# A two-helix minibinder against an AbiV family protein

The AbiV family abortive infection protein from Pseudoalteromonas presents a long, largely helical surface on which aromatic and aliphatic side chains lie among charged and hydroxyl-bearing ones. A binder must cover the nonpolar groups while providing partners for any polar groups it buries. The starting design approaches this problem with 67 residues, arranged as two helices and a short tail. All structures and effects on binding described here come from computational prediction, and none is measured.

Target sequence: MGADNIYYNWAEKSSLNAMSLASEARILLNSGKEERAYYLSHMATEEASKSIILKFIDLFGTSSDQMERVTKLLRNHKKKIEFILSLSKSENPELTKQLEGYEKDLVAHINDLKNNSMYVTYINGAISTPSESIAEKDVTKFIEFAESMAKYSSIKLTSKSKGLVNSPLT

Starting binder sequence: MKLTKKERGEKIMMDAAAKLFVDFAKTNTELVNKVENGEKLSKEELKILKEKFEKARKAIFKVFGLD

The two are predicted to dock like this:
């Protein structure tokens, strides 16, 4: 539990941050700041994804080499989005068919939306403000997703759950 | 009106997120809470919980190149 406690503590703090970011996103939406609300909802989603990844790698008894690889890659915005997509596909085979061949482009697009919601950008010969980039997005849906992810990221996984995962009957 | 590939991908991802919350997160949380409270799981409940954990393991291992 020594090294595992560090990863669980990291996950708990990331979960609390995800909840805070999602709450702030809702406040900004209610104040008419949709582009900032979108940005914070995306970052809340990434923090929740990070928390979930850390709790599960701790749960699985992952080797120190595997833990090191995961923790180095947690700084990568796209990896956290990739995890959400991969898990969602495992729950929905029809999603796998619908996204075949396009997963990498989708991940990149979602990451670009986050950046475009914060910074003035030059894309395809046009200058776009964050407000213009977010104008047609259903920001409420993105915030609802972030709130759900943050709530799920608070799941408590102790040695009792770890015993079940590592059971020889798996 | 026909959705572009990007718009279809965004909608698909948001629909998957809602399903993740409804199907995976709720079930997994309910069964984990039983375990954490010292309750015995039925054979079917244990099978479901292990399946959910295995799906999470596979997703993490694939994304982070651990398999």
């Amino acid at each position: 539990m020594g090294a595992d406690n560090i990863y669980y503590n990291w996950a708990e703090k990331s979960s609390l941050n995800a909840m805070s970011l999602a709450s702030e996103a809702r406040i900004l939406l209610n104040s008419g700041k949709e582009e900032r609300a979108y940005y914070l909802s995306h970052m809340a989603t990434e923090e929740a994804s990070k928390s979930i990844i850390l709790k599960f790698i701790d749960l699985f008894g992952t080797s120190s080499d595997q833990m090191e690889r995961v923790t180095k890659l947690l700084r990568n915005h796209k990896k956290k989005i990739e995890f959400i997509l991969s898990l969602s596909k495992s729950e929905n085979p029809e999603l796998t068919k619908q996204l075949e061949g396009y997963e990498k482009d989708l991940v990149a697009h979602i990451n670009d939306l986050k950046n475009n919601s914060m910074y003035v950008t030059y894309i395809n010969g046009a200058i776009s403000t964050p407000s213009e980039s977010i104008a047609e997005k259903d920001v409420t849906k993105f915030i609802e997703f972030a709130e759900s992810m943050a709530k799920y990221s608070s799941i408590k996984l102790t040695s009792k759950s770890k015993g079940l995962v590592n059971s020889p009957l798996t | 009106m026909k959705l572009t590939k990007k718009e279809r991908g965004e909608k698909i991802m948001m629909d998957a997120a809602a399903k993740l919350f409804v199907d995976f997160a709720k079930t997994n949380t309910e069964l984990v809470n039983k375990v954490e409270n010292g309750e015995k799981l039925s054979k079917e409940e244990l099978k479901i919980l292990k399946e959910k954990f295995e799906k999470a393991r596979k997703a993490i291992f694939k994304v982070f190149g651990l398999d």

Each trial mutates the running best, which at first is the starting design. Mutated positions always belong to the binder.

## The tail and the middle of helix 1

The first trial changes G to P at position 65, just past helix 2, where glycine only grazes target R69. The bottom line is much poorer predicted binding. Proline makes a backbone hydrogen bond to R69, but binder F64 loses its own, and binder I60 leaves target I57. The turn may need a backbone shape that glycine allows and proline's ring forbids.

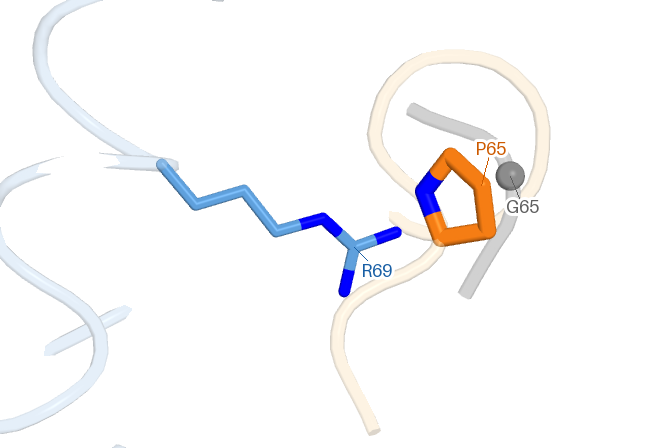
G to P at position 65 beside target R69, with the old side chain gray, the new one orange and target residues blue. Each close-up shows one of several predicted models, with close polar atoms joined by dashes; only those that persist from model to model count as bonds in the text.

The next mutation is A to M at position 17, where alanine in helix 1 rests on target F145. The modelled interface becomes neither stronger nor weaker, and alanine stays. Methionine keeps F145 and also reaches target I84, so there appears to be room for a flexible chain but little reward for adding one.

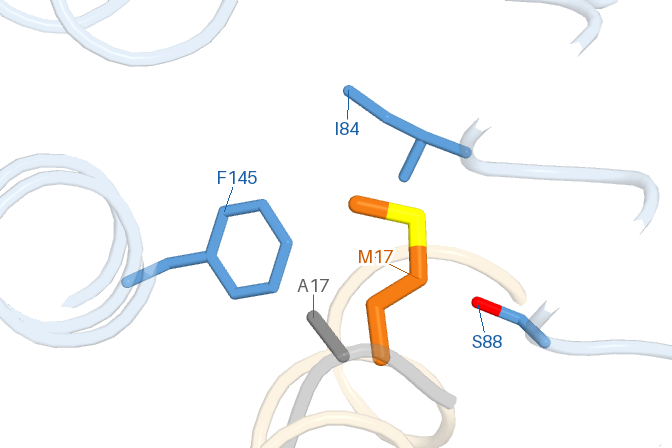
A to M at position 17, with target I84, S88 and F145.

## The end of helix 1 and the face of helix 2

One trial combines E to W at position 36 with A to R at position 59. Binder E36, late in helix 1, hydrogen bonds to target T158 and S161, and through its backbone to K160. Binder A59, in helix 2, lies against target F83, S86 and L87. The predicted interaction loses a great deal of strength against the running best. The binder shifts, tryptophan touches only target S154, and arginine bonds to the backbone of S86 but gives up F83. Either the lost hydrogen bonds or arginine's bulk could be responsible.

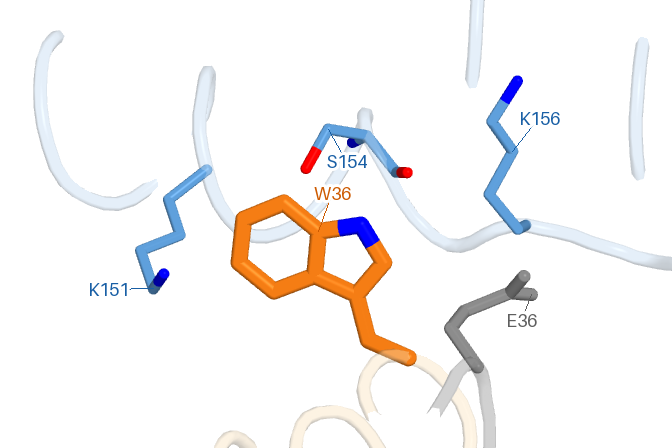
E to W at position 36, with target K151, S154 and K156 and the old binder overlaid on the new pose.

A single mutation follows, E to H at position 36, replacing the same partner of target T158 and S161. The prediction is reduced binding. Histidine merely brushes target K156 and retains none of the hydrogen bonds. Polarity alone seems insufficient, probably because a carboxylate can accept several bonds at once in a way that imidazole cannot.

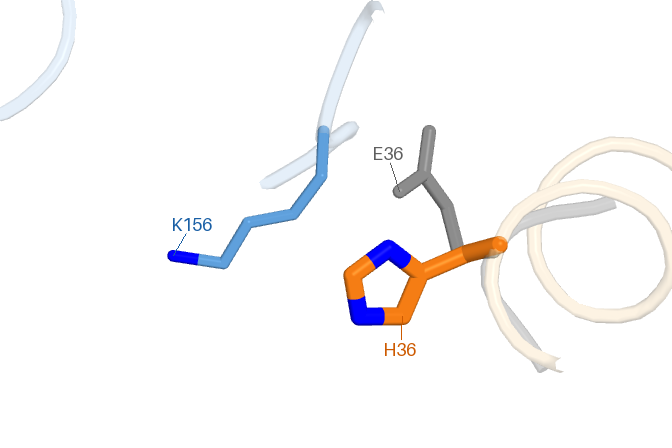
E to H at position 36, with target K156 and the old binder overlaid on the new pose.

## The central hydrophobic surface

In the change from V to L at position 22, the original valine in helix 1 has no consistent target contact. Predicted affinity goes up, and this variant becomes the running best. Leucine reaches target F145 and S148, although binder F24 loses contact with target Y152. The extra carbon plausibly spans a gap that valine leaves open, and leucine also suits a helix better.

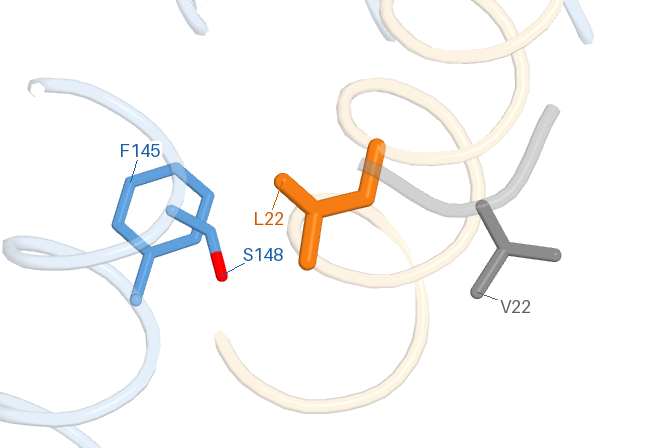
V to L at position 22, with target F145 and S148 and the old binder overlaid on the new pose.

The following trial pairs L to V at position 22, on target F145 and S148, with I to V at position 60, where helix 2 meets target I53, F56, I57 and F83. On balance, computed binding is poorer. Binder V22 scarcely reaches S148, and V60 keeps only F83. Undoing the previous gain probably explains some of the decline, so the cost of shortening I60 cannot be separated out.

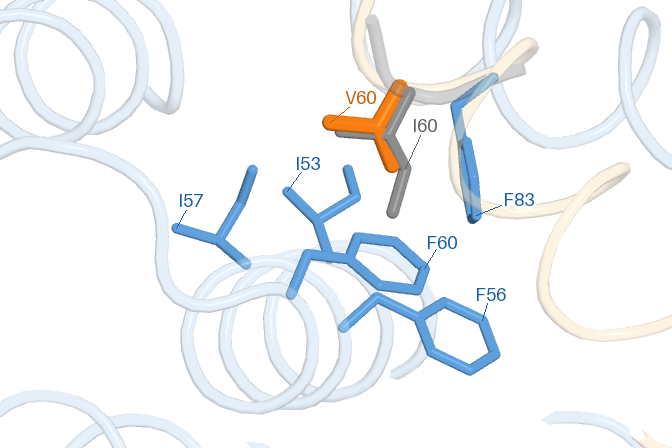
I to V at position 60, with target I53, F56, I57, F60 and F83.

Next comes A to H at position 56, where the helix 2 alanine sits against target F56. The interface is predicted to stay about as strong, and the mutation is not kept. Histidine adds contact with target L87 and a hydrogen bond to Y152. Meanwhile binder L22 loses target F145 and binder I60 loses target F56, which may cancel those gains.

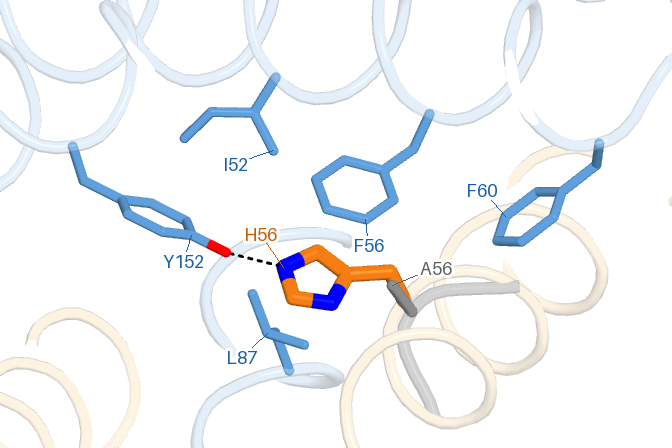
A to H at position 56, with target I52, F56, F60, L87 and Y152.

Two alanines then change together, A to G at position 18 and A to S at position 59. The first touches target F145, and the second F83, S86 and L87. The modelled interaction gains strength over the running best, and both mutations are carried forward alongside L22. Glycine largely withdraws from F145, while serine keeps all three neighbours and adds a hydrogen bond to S86. Elsewhere, binder K5 forms a salt bridge with target D105. A small hydroxyl seems well suited to this partly polar spot, but neither mutation can be credited alone.

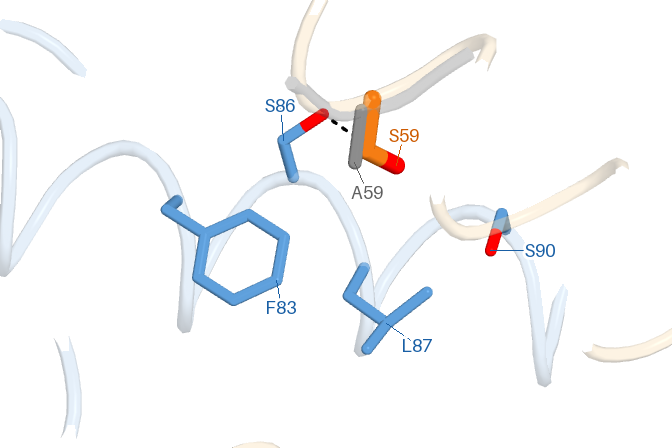
A to S at position 59, with target F83, S86, L87 and S90.

Another trial changes A to V at position 56, again replacing the methyl group that faces target F56. The prediction is sharply reduced binding. Valine touches F56 and L87, while distant contacts with target D105, L99 and K141 disappear. Size alone is an unlikely cause, since the larger histidine is tolerated in the earlier design. Branching next to the backbone may instead strain the helix or its fit.

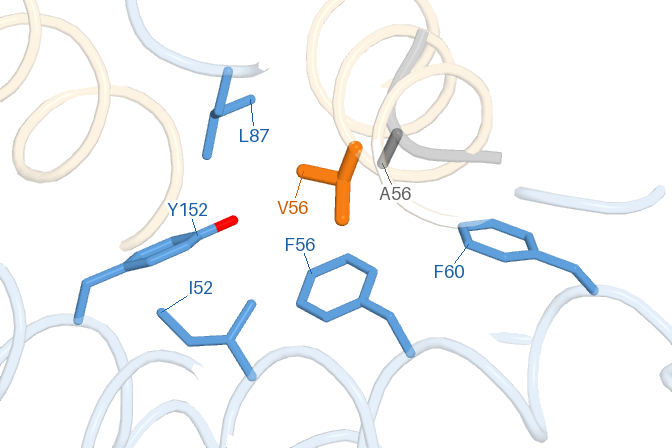
A to V at position 56, with target I52, F56, F60, L87 and Y152.

The mutation F to L at position 64 replaces a ring at the end of helix 2 that contacts target I53, V70, L73, L74 and K79, while its backbone bonds to R69. Expected affinity falls steeply. Leucine retains only I53 and L73. The pocket appears to need the reach and breadth of phenylalanine, which hydrophobicity alone does not supply.

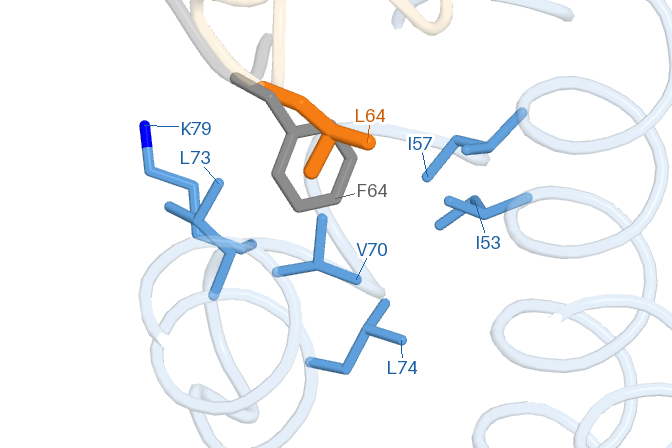
F to L at position 64, with target I53, I57, V70, L73, L74 and K79.

On helix 1, F to Y at position 21 adds a hydroxyl to a ring that lies among target I52, F83, I84, L87 and M149 in the running best. The net result is far poorer predicted binding. Tyrosine loses all five contacts and rests against target S148 instead. The nonpolar pocket probably offers the hydroxyl neither space nor a partner, displacing the whole ring.

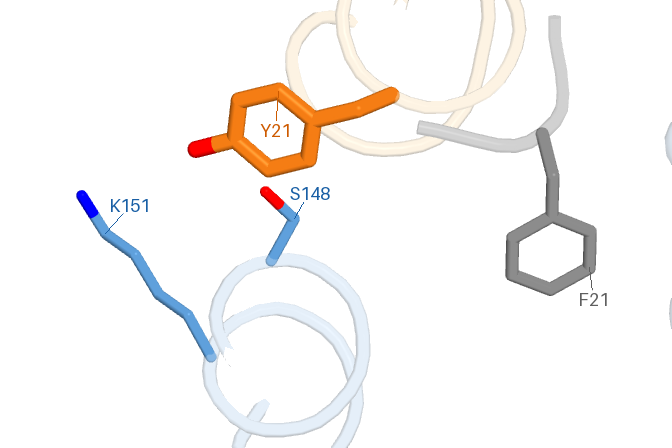
F to Y at position 21, with target S148 and K151 and the old binder overlaid on the new pose.

The same helix then receives M to W at position 14 and L to Y at position 22. Binder M14 touches target K141 and F142, and L22 now spans F145, S148, M149 and Y152. The computed interface becomes weaker. Tryptophan contacts target I110, F142 and F145, whereas tyrosine finds no lasting partner. Losing leucine's packing is a plausible cause, though tryptophan may also contribute.

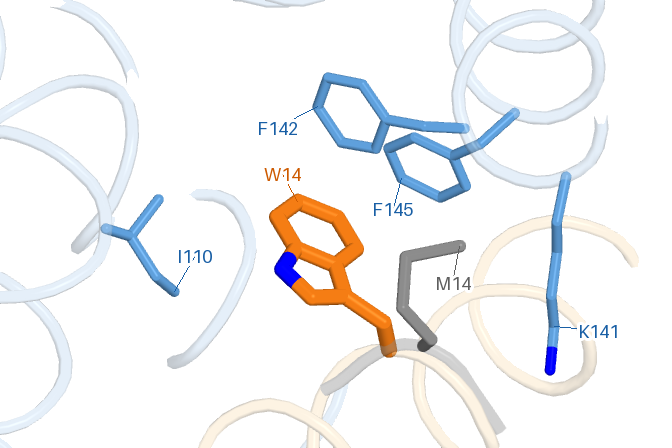
M to W at position 14, with target I110, K141, F142 and F145.

## The margins of the interface

Early in helix 2, K to F at position 47 replaces a lysine that only skims L169, near the end of the target chain. The predicted interaction loses strength against the running best. Phenylalanine does settle on L169, but the distant salt bridge between binder K5 and target D105 is lost. The local contacts do not explain the decline.

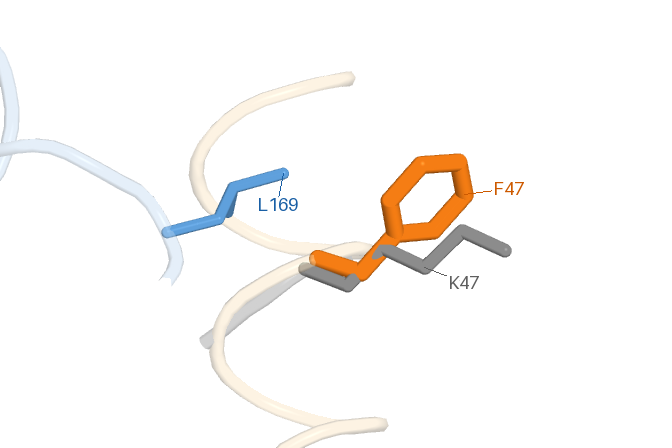
K to F at position 47, with target L169.

Across the turn between the helices, E to Y at position 36 replaces the glutamate that lies against target K156 and T158 and bonds to T158, S161 and K160. The model calls for greatly reduced binding. Tyrosine moves to target M19 and S154, the binder shifts, and contacts at the opposite end of helix 1 rearrange. Every ring tried here forfeits the hydrogen bonds, suggesting that glutamate helps hold the binder in register.

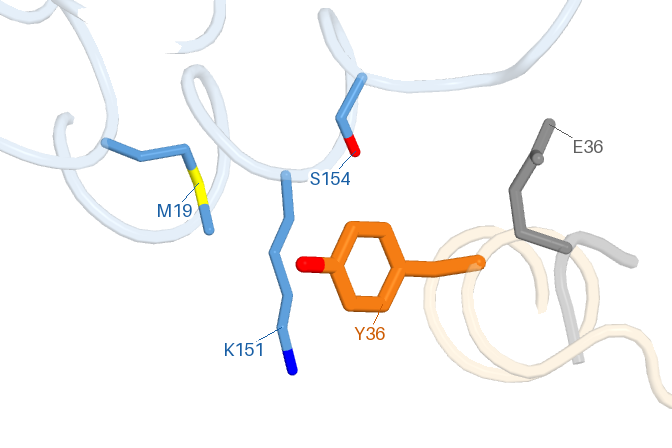
E to Y at position 36, with target M19, K151 and S154 and the old binder overlaid on the new pose.

Near the start of helix 1, G to L at position 9 gives a side chain to a residue that makes only glancing contact with target L106. Predicted affinity goes up, and the variant becomes the running best. Leucine lies against target Y102 and L106, although binder L20 loses target L95. It probably fills a vacant hydrophobic space and may also steady the helix.

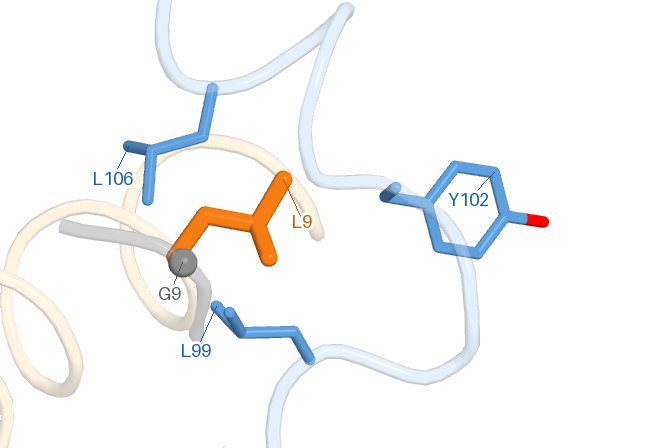
G to L at position 9, with target L99, Y102 and L106.

A further trial joins E to A at position 10 with V to L at position 32. Binder E10 hydrogen bonds to target H109 and forms a salt bridge with K137, while V32 touches target I155 and L157. The bottom line is poorer modelled binding. Alanine still touches H109 but loses both polar interactions, and leucine keeps valine's partners. Removing the carboxylate is the likelier cause, though this trial does not isolate it.

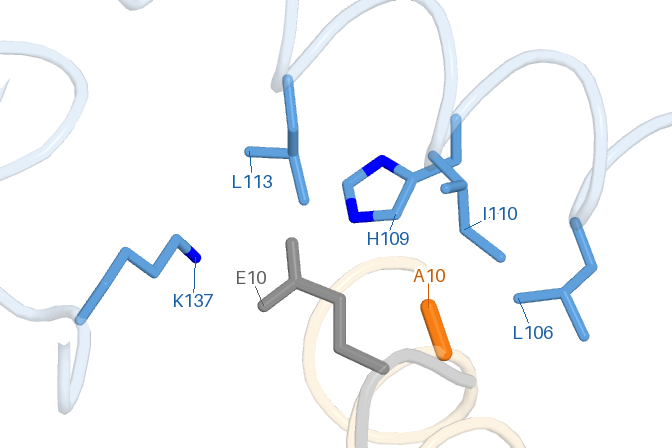
E to A at position 10, with target L106, H109, I110, L113 and K137.

## The interface as a whole

The best design overall carries four mutations: G to L at position 9, A to G at position 18, V to L at position 22 and A to S at position 59. It is predicted to bind far better than the start, with a confidently modelled interface.

Final binder sequence: MKLTKKERLEKIMMDAAGKLFLDFAKTNTELVNKVENGEKLSKEELKILKEKFEKARKSIFKVFGLD

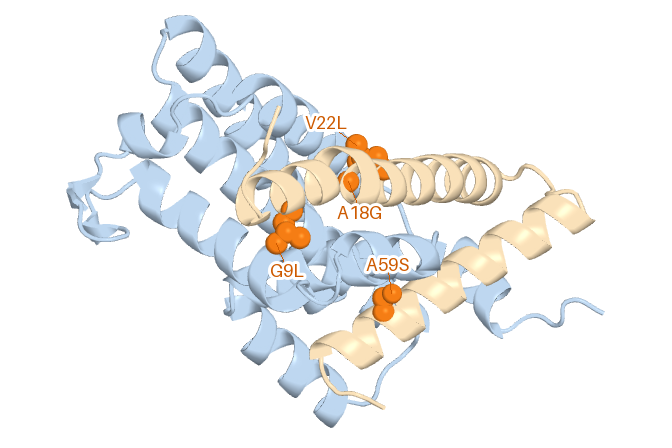
The final complex, with the target pale blue, the binder pale orange and side chains that differ from the start shown as orange spheres.

The predictions favor phenylalanine at binder positions 21 and 64, filling separate hydrophobic pockets around target F83 and L73. They favor leucine at position 9, against target Y102 and L106, and at position 22, against F145 and S148. Glutamate at position 36 is the preferred partner for target T158 and S161. With less certainty, because the evidence comes from paired mutations, they support glutamate at 10, isoleucine at 60, and glycine at 18 together with serine at 59.

The predictions disfavor a ring at position 36, a ring hydroxyl at 21, a smaller aliphatic chain at 64, valine at 56 and proline at 65. Added bulk brings no predicted benefit at 17 and carries a cost at 47, even though both gain contacts. In these models, the target rewards side chains that fill gaps while leaving the aromatic anchors and polar attachments in place.